The target was the GIY-YIG nuclease from Marinicaulis flavus.

Target sequence: MAFYVYILASKKYGTLYIGMTDDLEKRIWERKEKVLKGFTAKYDVNQLVWYEMHDTRESAFIRERSMKKWSRNWKINLIERENPDWEDLSETWSS

Starting minibinder sequence: ESLPEIFAKLADKFEKLAAKAKNNKKAFKVFKEAAKYFKKLAKKIDKKVSKEEYDDIMNITEDFVAEIFEEAYGKDADVDWDEFMNQ

The predicted pose of the binder on its target:
């Protein structure tokens, strides 16, 4: 069973959200469908810009907690290391 | 504490920060706009949100506050969310 730590963004260099889930596709779909949609552009934080798979819930939890303590600059550096254009990685999941 | 109360509290905090920063044009402008933004949110936000929605909004707001401080003082600016909210 896989667990995921992920970062969502509202746009390139926008507001960031760090989360953890055991069902990444479902979680991202839920975030894109939520009531907050259209509240304000600043709070539309639903673009998947980074994720990491973990074999255990504990490992994912520890990683998530650590990342939430990071400065924004550290989070941005992590994103840009593998996703410099801030592409929405969930766009290949559309069906 | 309800989201309208939290946003009103944030608006007040940023008004006070702007007043303290009146000799720093960049920080003054950034904090005044933040105060105006949160005052608007306090009036707009639905009081009835799920626990999950509340937690998401708070998580997003925390990062947004960090963005505001970085805009005012530069990318090495740091804010402790818990300290900021408990002042």
């Amino acid at each position: 069973m896989a667990f995921y730590v992920y970062i969502l963004a509202s746009k390139k260099y926008g507001t960031l959200y760090i989360g953890m889930t055991d069902d990444l596709e479902k979680r991202i779909w839920e975030r894109k469908e939520k009531v907050l949609k259209g509240f304000t552009a600043k709070y539309d934080v639903n673009q998947l810009v980074w994720y990491e798979m973990h074999d255990t819930r504990e490992s994912a939890f520890i990683r998530e907690r650590s990342m939430k303590k990071w400065s924004r600059n550290w989070k941005i550096n992590l994103i840009e290391r593998e996703n410099p254009d801030w592409e929405d990685l969930s766009e290949t999941w559309s069906s | 504490e309800s989201l309208p109360e939290i946003f009103a509290k944030l608006a007040d905090k940023f008004e006070k920060l702007a007043a303290k920063a009146k000799n720093n044009k960049k920080a003054f402008k950034v904090f005044k706009e933040a105060a105006k933004y949160f005052k608007k949110l306090a009036k707009k936000i639905d009081k009835k949100v799920s626990k999950e929605e509340y937690d998401d909004i708070m998580n997003i707001t925390e990062d947004f506050v960090a963005e505001i401080f970085e805009e005012a003082y530069g990318k090495d600016a740091d804010v402790d969310w818990d300290e900021f909210m408990n002042q």

Every structure and outcome here came from prediction, and none from measurement.

The first variant swapped the binder's Ile57 to Val and Glu67 to Gln, both in helix 3. It ranked worse than the starting design, which remained the incumbent. Valine still rested on the target's Leu36. Glutamine kept the hydrogen bond to the target's Thr15 but, being neutral, gave up the salt bridges to Lys42 and Arg72. Either swap could have been responsible.

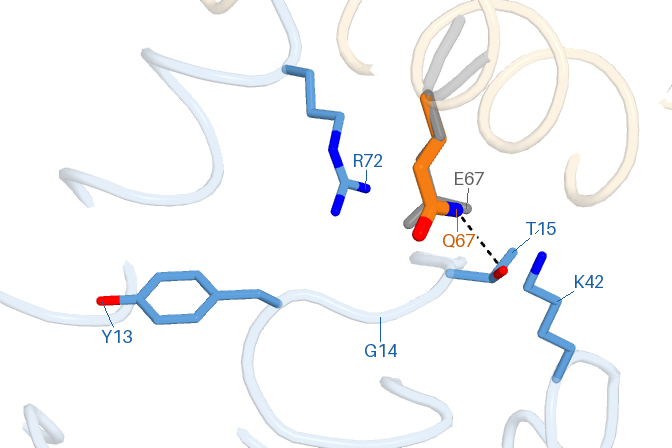
Glu67 to Gln near the target's Thr15, Lys42 and Arg72, with the old side chain gray, the new one orange and target residues blue. Here and below, any dashes link polar atoms that lie close in one sampled model; a bond that most other predictions lack is treated as absent in the text.

At the binder's N-terminus, Glu1 went to Met, and this was predicted to be harmful. The glutamate had made no lasting contact with the target, yet the variant could not be placed with confidence. The contacts offered no explanation.

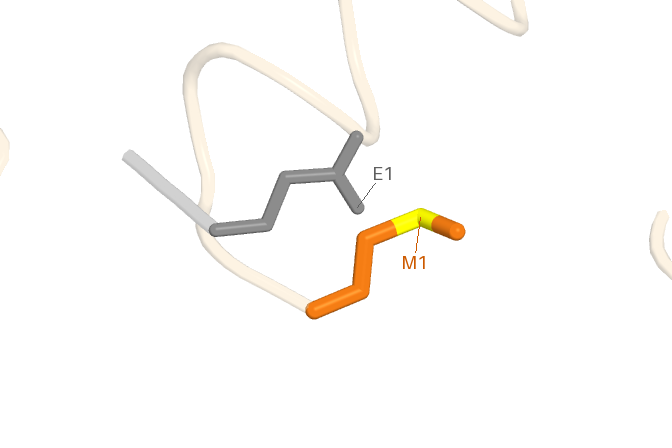
Glu1 to Met, with no target residue close enough to draw.

Swapping Phe64 to Thr and Glu67 to Ser in helix 3 was predicted to be severely damaging. The phenyl ring had lain against the target's Lys42 and Tyr43, and the glutamate had reached Thr15, Lys42 and Arg72. No reliable binding arrangement emerged, perhaps because two short side chains could not cover that surface.

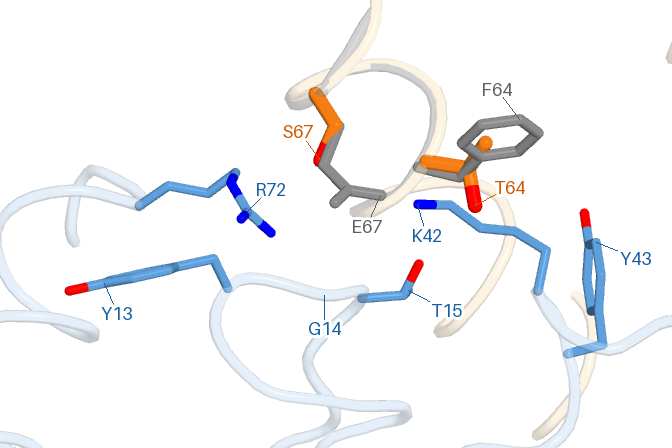
Phe64 to Thr and Glu67 to Ser, laid onto the incumbent's pose near the target's Thr15, Lys42, Tyr43 and Arg72.

Next came Ile45 to Val, in the loop before helix 3, with Glu71 to Lys in the helix itself. This variant ranked better and became the incumbent. Valine sat on the target's Phe39 as isoleucine had. Glu71 had been without a stable partner, and the lysine came near the target's Lys42, a normally unfavorable meeting of like charges. The binder's Tyr37 gained packing on the target's Tyr43 while Thr61 lost it. None of this clearly accounted for the gain.

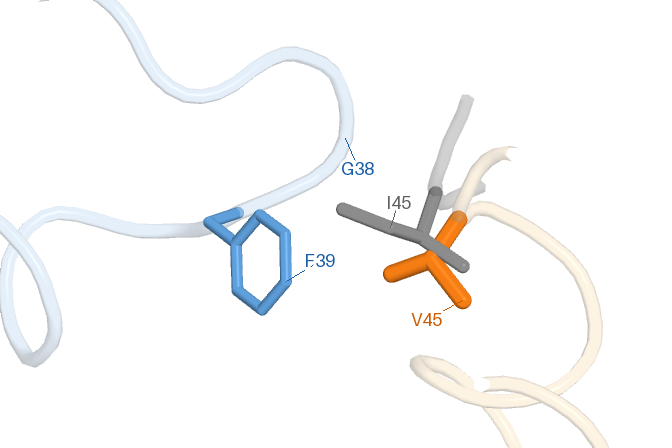
Ile45 to Val beside the target's Gly38 and Phe39.

Changing Val45 back to Ile, together with Ala66 to Gly in helix 3, was expected to hurt. Position 45 still met the target's Phe39, but glycine only grazed the target's Arg72, where alanine had packed. The binder's Asp56 also lost its salt bridge to Lys34. Glycine removes a methyl group and tends to loosen helices, so it was a plausible cause, though the reversion could have mattered too.

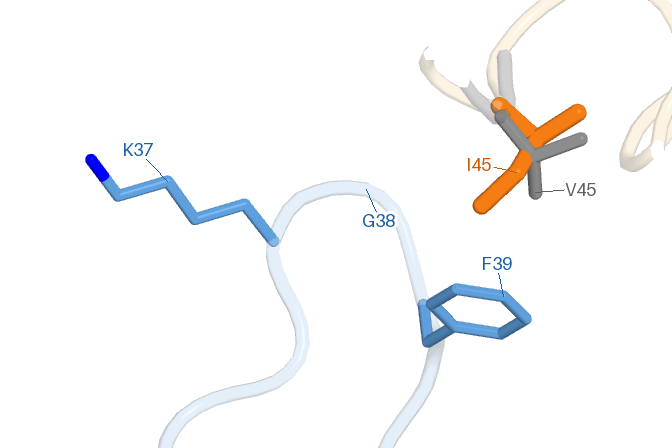
Val45 to Ile beside the target's Lys37, Gly38 and Phe39.

Leu41 to Ile in helix 2, paired with Glu67 to Leu, was predicted to be advantageous, and both swaps were carried forward. Isoleucine kept the target's Phe39 but let go of Tyr43. In the incumbent, Glu67 had already lacked its salt bridges, and leucine preserved its packing on the target's Gly14 and Arg72 while dropping the hydrogen bond to Thr15. The binder's Asp63 now also leaned on Arg72, and Lys71 no longer approached the target's Lys42. Nonpolar packing apparently sufficed at position 67, although neither swap could be credited alone.

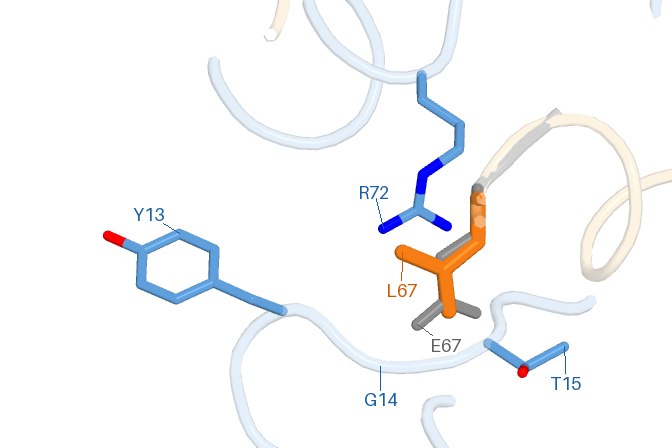
Glu67 to Leu near the target's Gly14, Thr15 and Arg72.

A variant with Val45 to Ala and, in helix 3, Asp56 to Gln ranked far worse. Alanine hardly reached the target's Phe39. The aspartate had packed against and hydrogen-bonded to Tyr17, on a target strand, while forming salt bridges with Arg31 and Lys34. Glutamine retained only the packing, so two parts of the interface thinned at once.

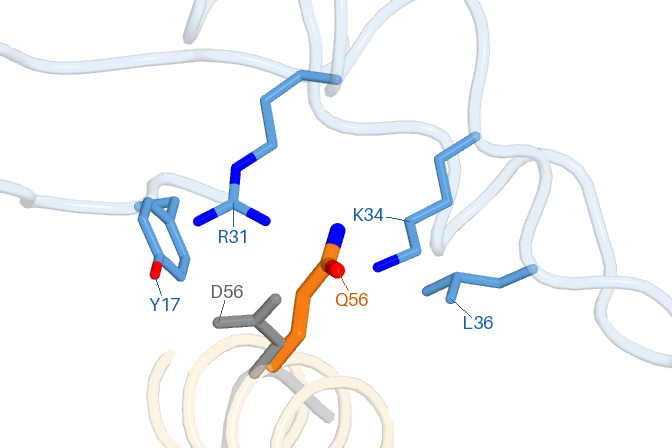
Asp56 to Gln among the target's Tyr17, Arg31, Lys34 and Leu36.

Asp56 to Ala was then tried alone, and it was predicted to be very harmful. The complex no longer had a dependable pose. A methyl group can neither accept a hydrogen bond from the target's Tyr17 nor balance the charges of Arg31 and Lys34, which suggested that the carboxylate was an anchor.

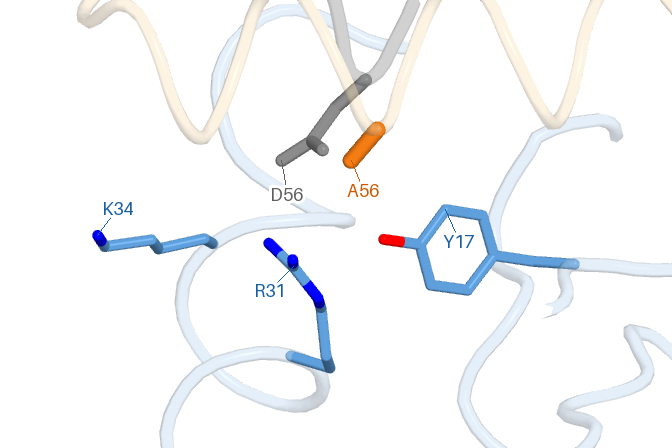
Asp56 to Ala near the target's Tyr17, Arg31 and Lys34.

In the middle of helix 3, Ile60 went to Val and Phe64 to Arg. The pair was expected to hurt badly. Isoleucine had nestled among the target's Tyr17, Tyr43 and Val45, whereas valine touched Tyr17 and Lys42. Arginine left the target's Lys42 to pack on Thr15 and form a salt bridge with Asp44. The whole binder shifted, and its helix 2 lost packing on the target's Gly38, Thr40 and Lys42. The new ion pair evidently did not repay the disruption.

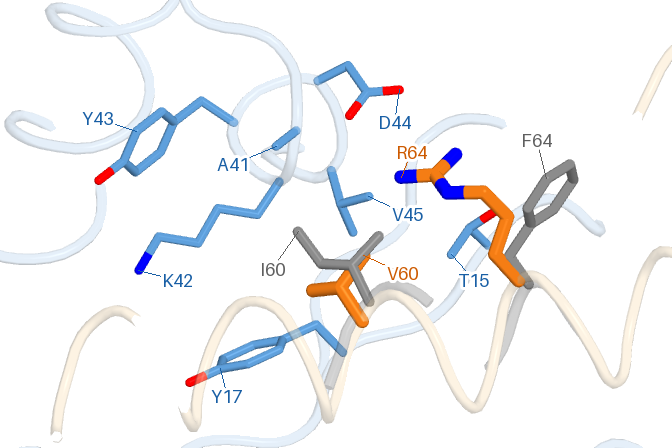
Ile60 to Val and Phe64 to Arg near the target's Thr15, Tyr17, Lys42, Tyr43, Asp44 and Val45.

With Phe64 to Leu and Leu67 to Tyr, the design ranked much worse than the incumbent. The original residues had covered the target's Lys42, Gly14 and Arg72, and the variant yielded no trustworthy placement. Both replacements could offer nonpolar surface, so shape may have been the problem at one site or both.

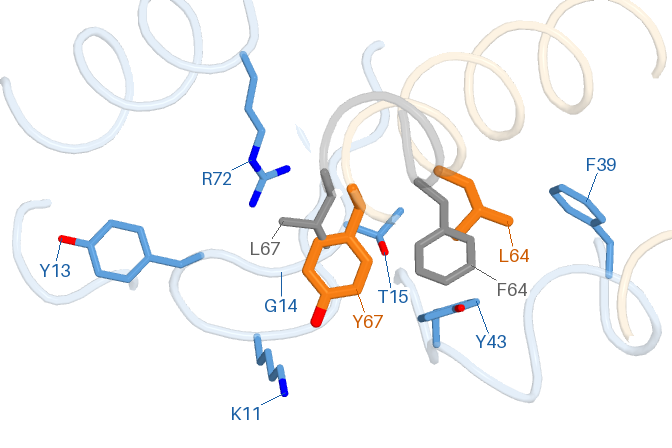
Phe64 to Leu and Leu67 to Tyr near the target's Gly14, Thr15, Tyr43 and Arg72.

The neighboring swaps Ile60 to Glu and Thr61 to Val were predicted to be highly damaging. Here too the binder's position was left uncertain. Glutamate would bring a charge to the largely nonpolar patch of the target's Tyr17, Tyr43 and Val45, and valine lacks the hydroxyl with which threonine had bonded to Tyr43. Both were likely liabilities.

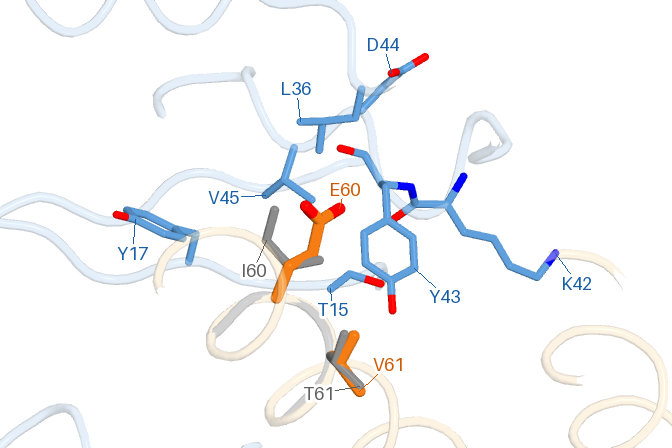
Ile60 to Glu and Thr61 to Val, laid onto the incumbent's pose near the target's Tyr17, Tyr43 and Val45.

Another variant combined Ile60 to Met with Glu70 to Asp, farther along helix 3, and ranked far worse. Methionine held the target's Tyr43 and Val45 but missed Tyr17, and the binder's Asp63 lost its packing on Thr15. The shorter acid at position 70 still paired with the target's Arg72. These modest changes did not fully explain so large a drop, though isoleucine's branched shape may have suited the patch better.

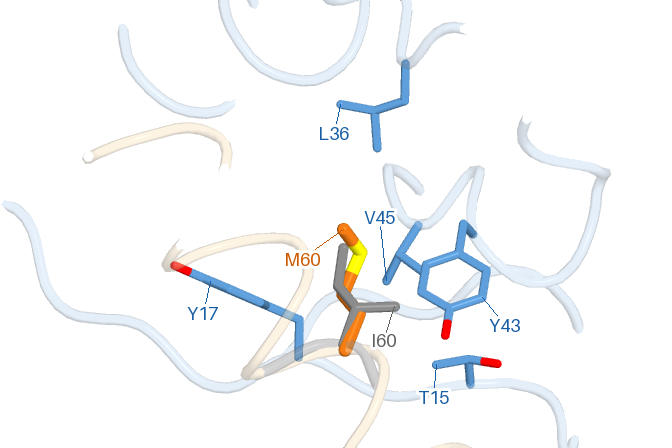
Ile60 to Met among the target's Tyr17, Leu36, Tyr43 and Val45.

Asp56 to Ile, along with Thr61 to Leu, was predicted to be strongly harmful. Isoleucine lay against the target's Tyr17 and Arg31 without the hydrogen bond or salt bridges. Leucine traded threonine's hydrogen bond to the target's Tyr43 for packing on Phe39. The binder's Ile60 also reached Phe39, but its Tyr37, Lys44 and Val45 lost packing along that target loop. Nonpolar contact seemed a poor substitute for this set of polar bonds.

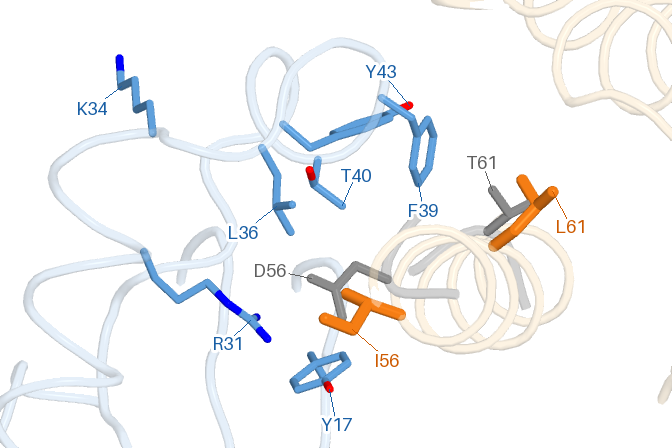
Asp56 to Ile and Thr61 to Leu near the target's Tyr17, Arg31, Lys34, Phe39 and Tyr43.

Then Phe38 in helix 2 went to Leu, and Phe64 to Trp. These swaps were expected to hurt considerably. Phe38 had only brushed the target's Tyr43, and leucine found no regular partner. Tryptophan packed on Tyr43 instead of Lys42, while more distant contacts with the target's Lys34, Leu36 and Gly38 disappeared. The larger ring may have reseated the binder, or the loss of Phe38 may have disturbed its own core.

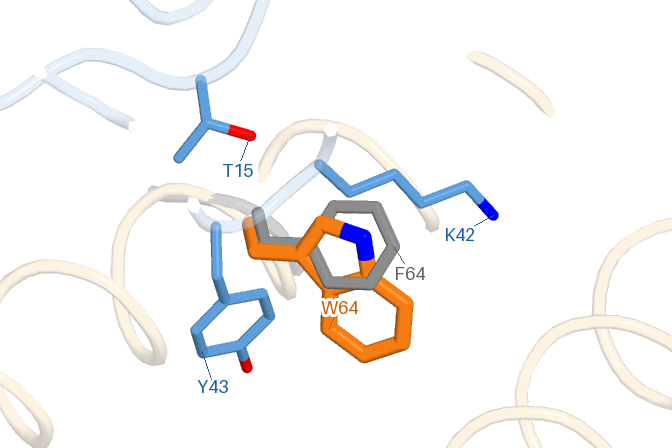
Phe64 to Trp near the target's Thr15, Lys42 and Tyr43.

The single swap of Asn59 to Gln, in helix 3, was predicted to be helpful, giving a new incumbent. Glutamine kept asparagine's packing on the target's Tyr17 and added a hydrogen bond to the backbone of Ile18. One extra methylene probably let the amide reach that strand without sacrificing an existing contact.

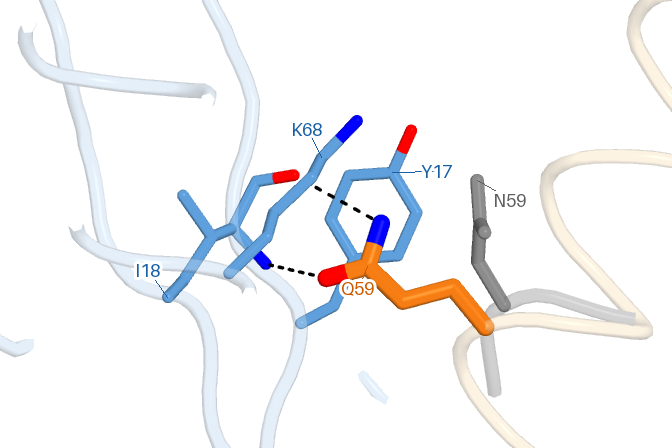
Asn59 to Gln near the target's Tyr17, Ile18 and Lys68.

On that background, Asp56 to Tyr ranked worse, and the incumbent stayed. The ring packed on the target's Tyr17, Arg31 and Leu36, and the residue hydrogen-bonded to the backbone of the target's Val45. Gone were the salt bridges and the hydrogen bond to Tyr17, along with the hold of the binder's Tyr37 on Thr40 and Lys42. The drop was milder than with other replacements of Asp56, perhaps because the new contacts partly compensated.

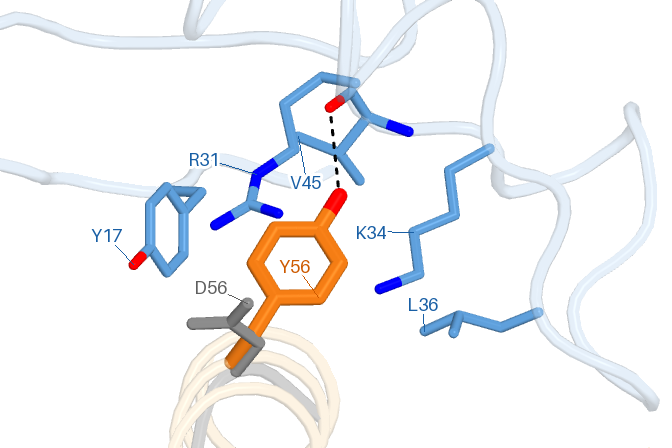
Asp56 to Tyr among the target's Tyr17, Arg31, Lys34, Leu36 and Val45.

The best design therefore carried Leu41 to Ile, Ile45 to Val, Asn59 to Gln, Glu67 to Leu and Glu71 to Lys. It ranked far better than the start, with a confidently predicted interface.

Final sequence: ESLPEIFAKLADKFEKLAAKAKNNKKAFKVFKEAAKYFKKIAKKVDKKVSKEEYDDIMQITEDFVALIFEKAYGKDADVDWDEFMNQ

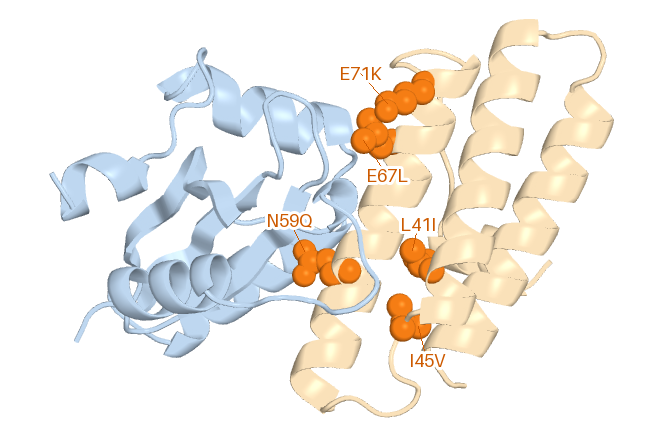
The final complex, with the target pale blue, the binder pale orange and side chains that differ from the start as orange spheres.

So what did this target want? The predictions favored a binder that engaged it mainly through helix 3. The clearest preferences, backed by single swaps, were aspartate at binder position 56, facing the target's Tyr17, Arg31 and Lys34, and glutamine at 59, reaching the backbone of Ile18. Paired swaps gave less direct support for isoleucine at 60 on the target's Tyr43 and Val45, threonine at 61 bonded to Tyr43, and phenylalanine at 64 against Lys42.

Around the target's Arg72, the favored design combined the nonpolar Ala66 and Leu67 with the acidic Glu70 and Asp63, the latter also bonding to the backbone of the target's Leu16. Along the target's Phe39 loop, it used the branched aliphatic Ile41, Val45 and Ile57, with Tyr37 hydrogen-bonded to Thr40. The predictions argued against removing the charge at 56 and, more tentatively, against resizing or charging 60 and 64, losing the hydroxyl at 61, or trimming 45 to alanine or 66 to glycine.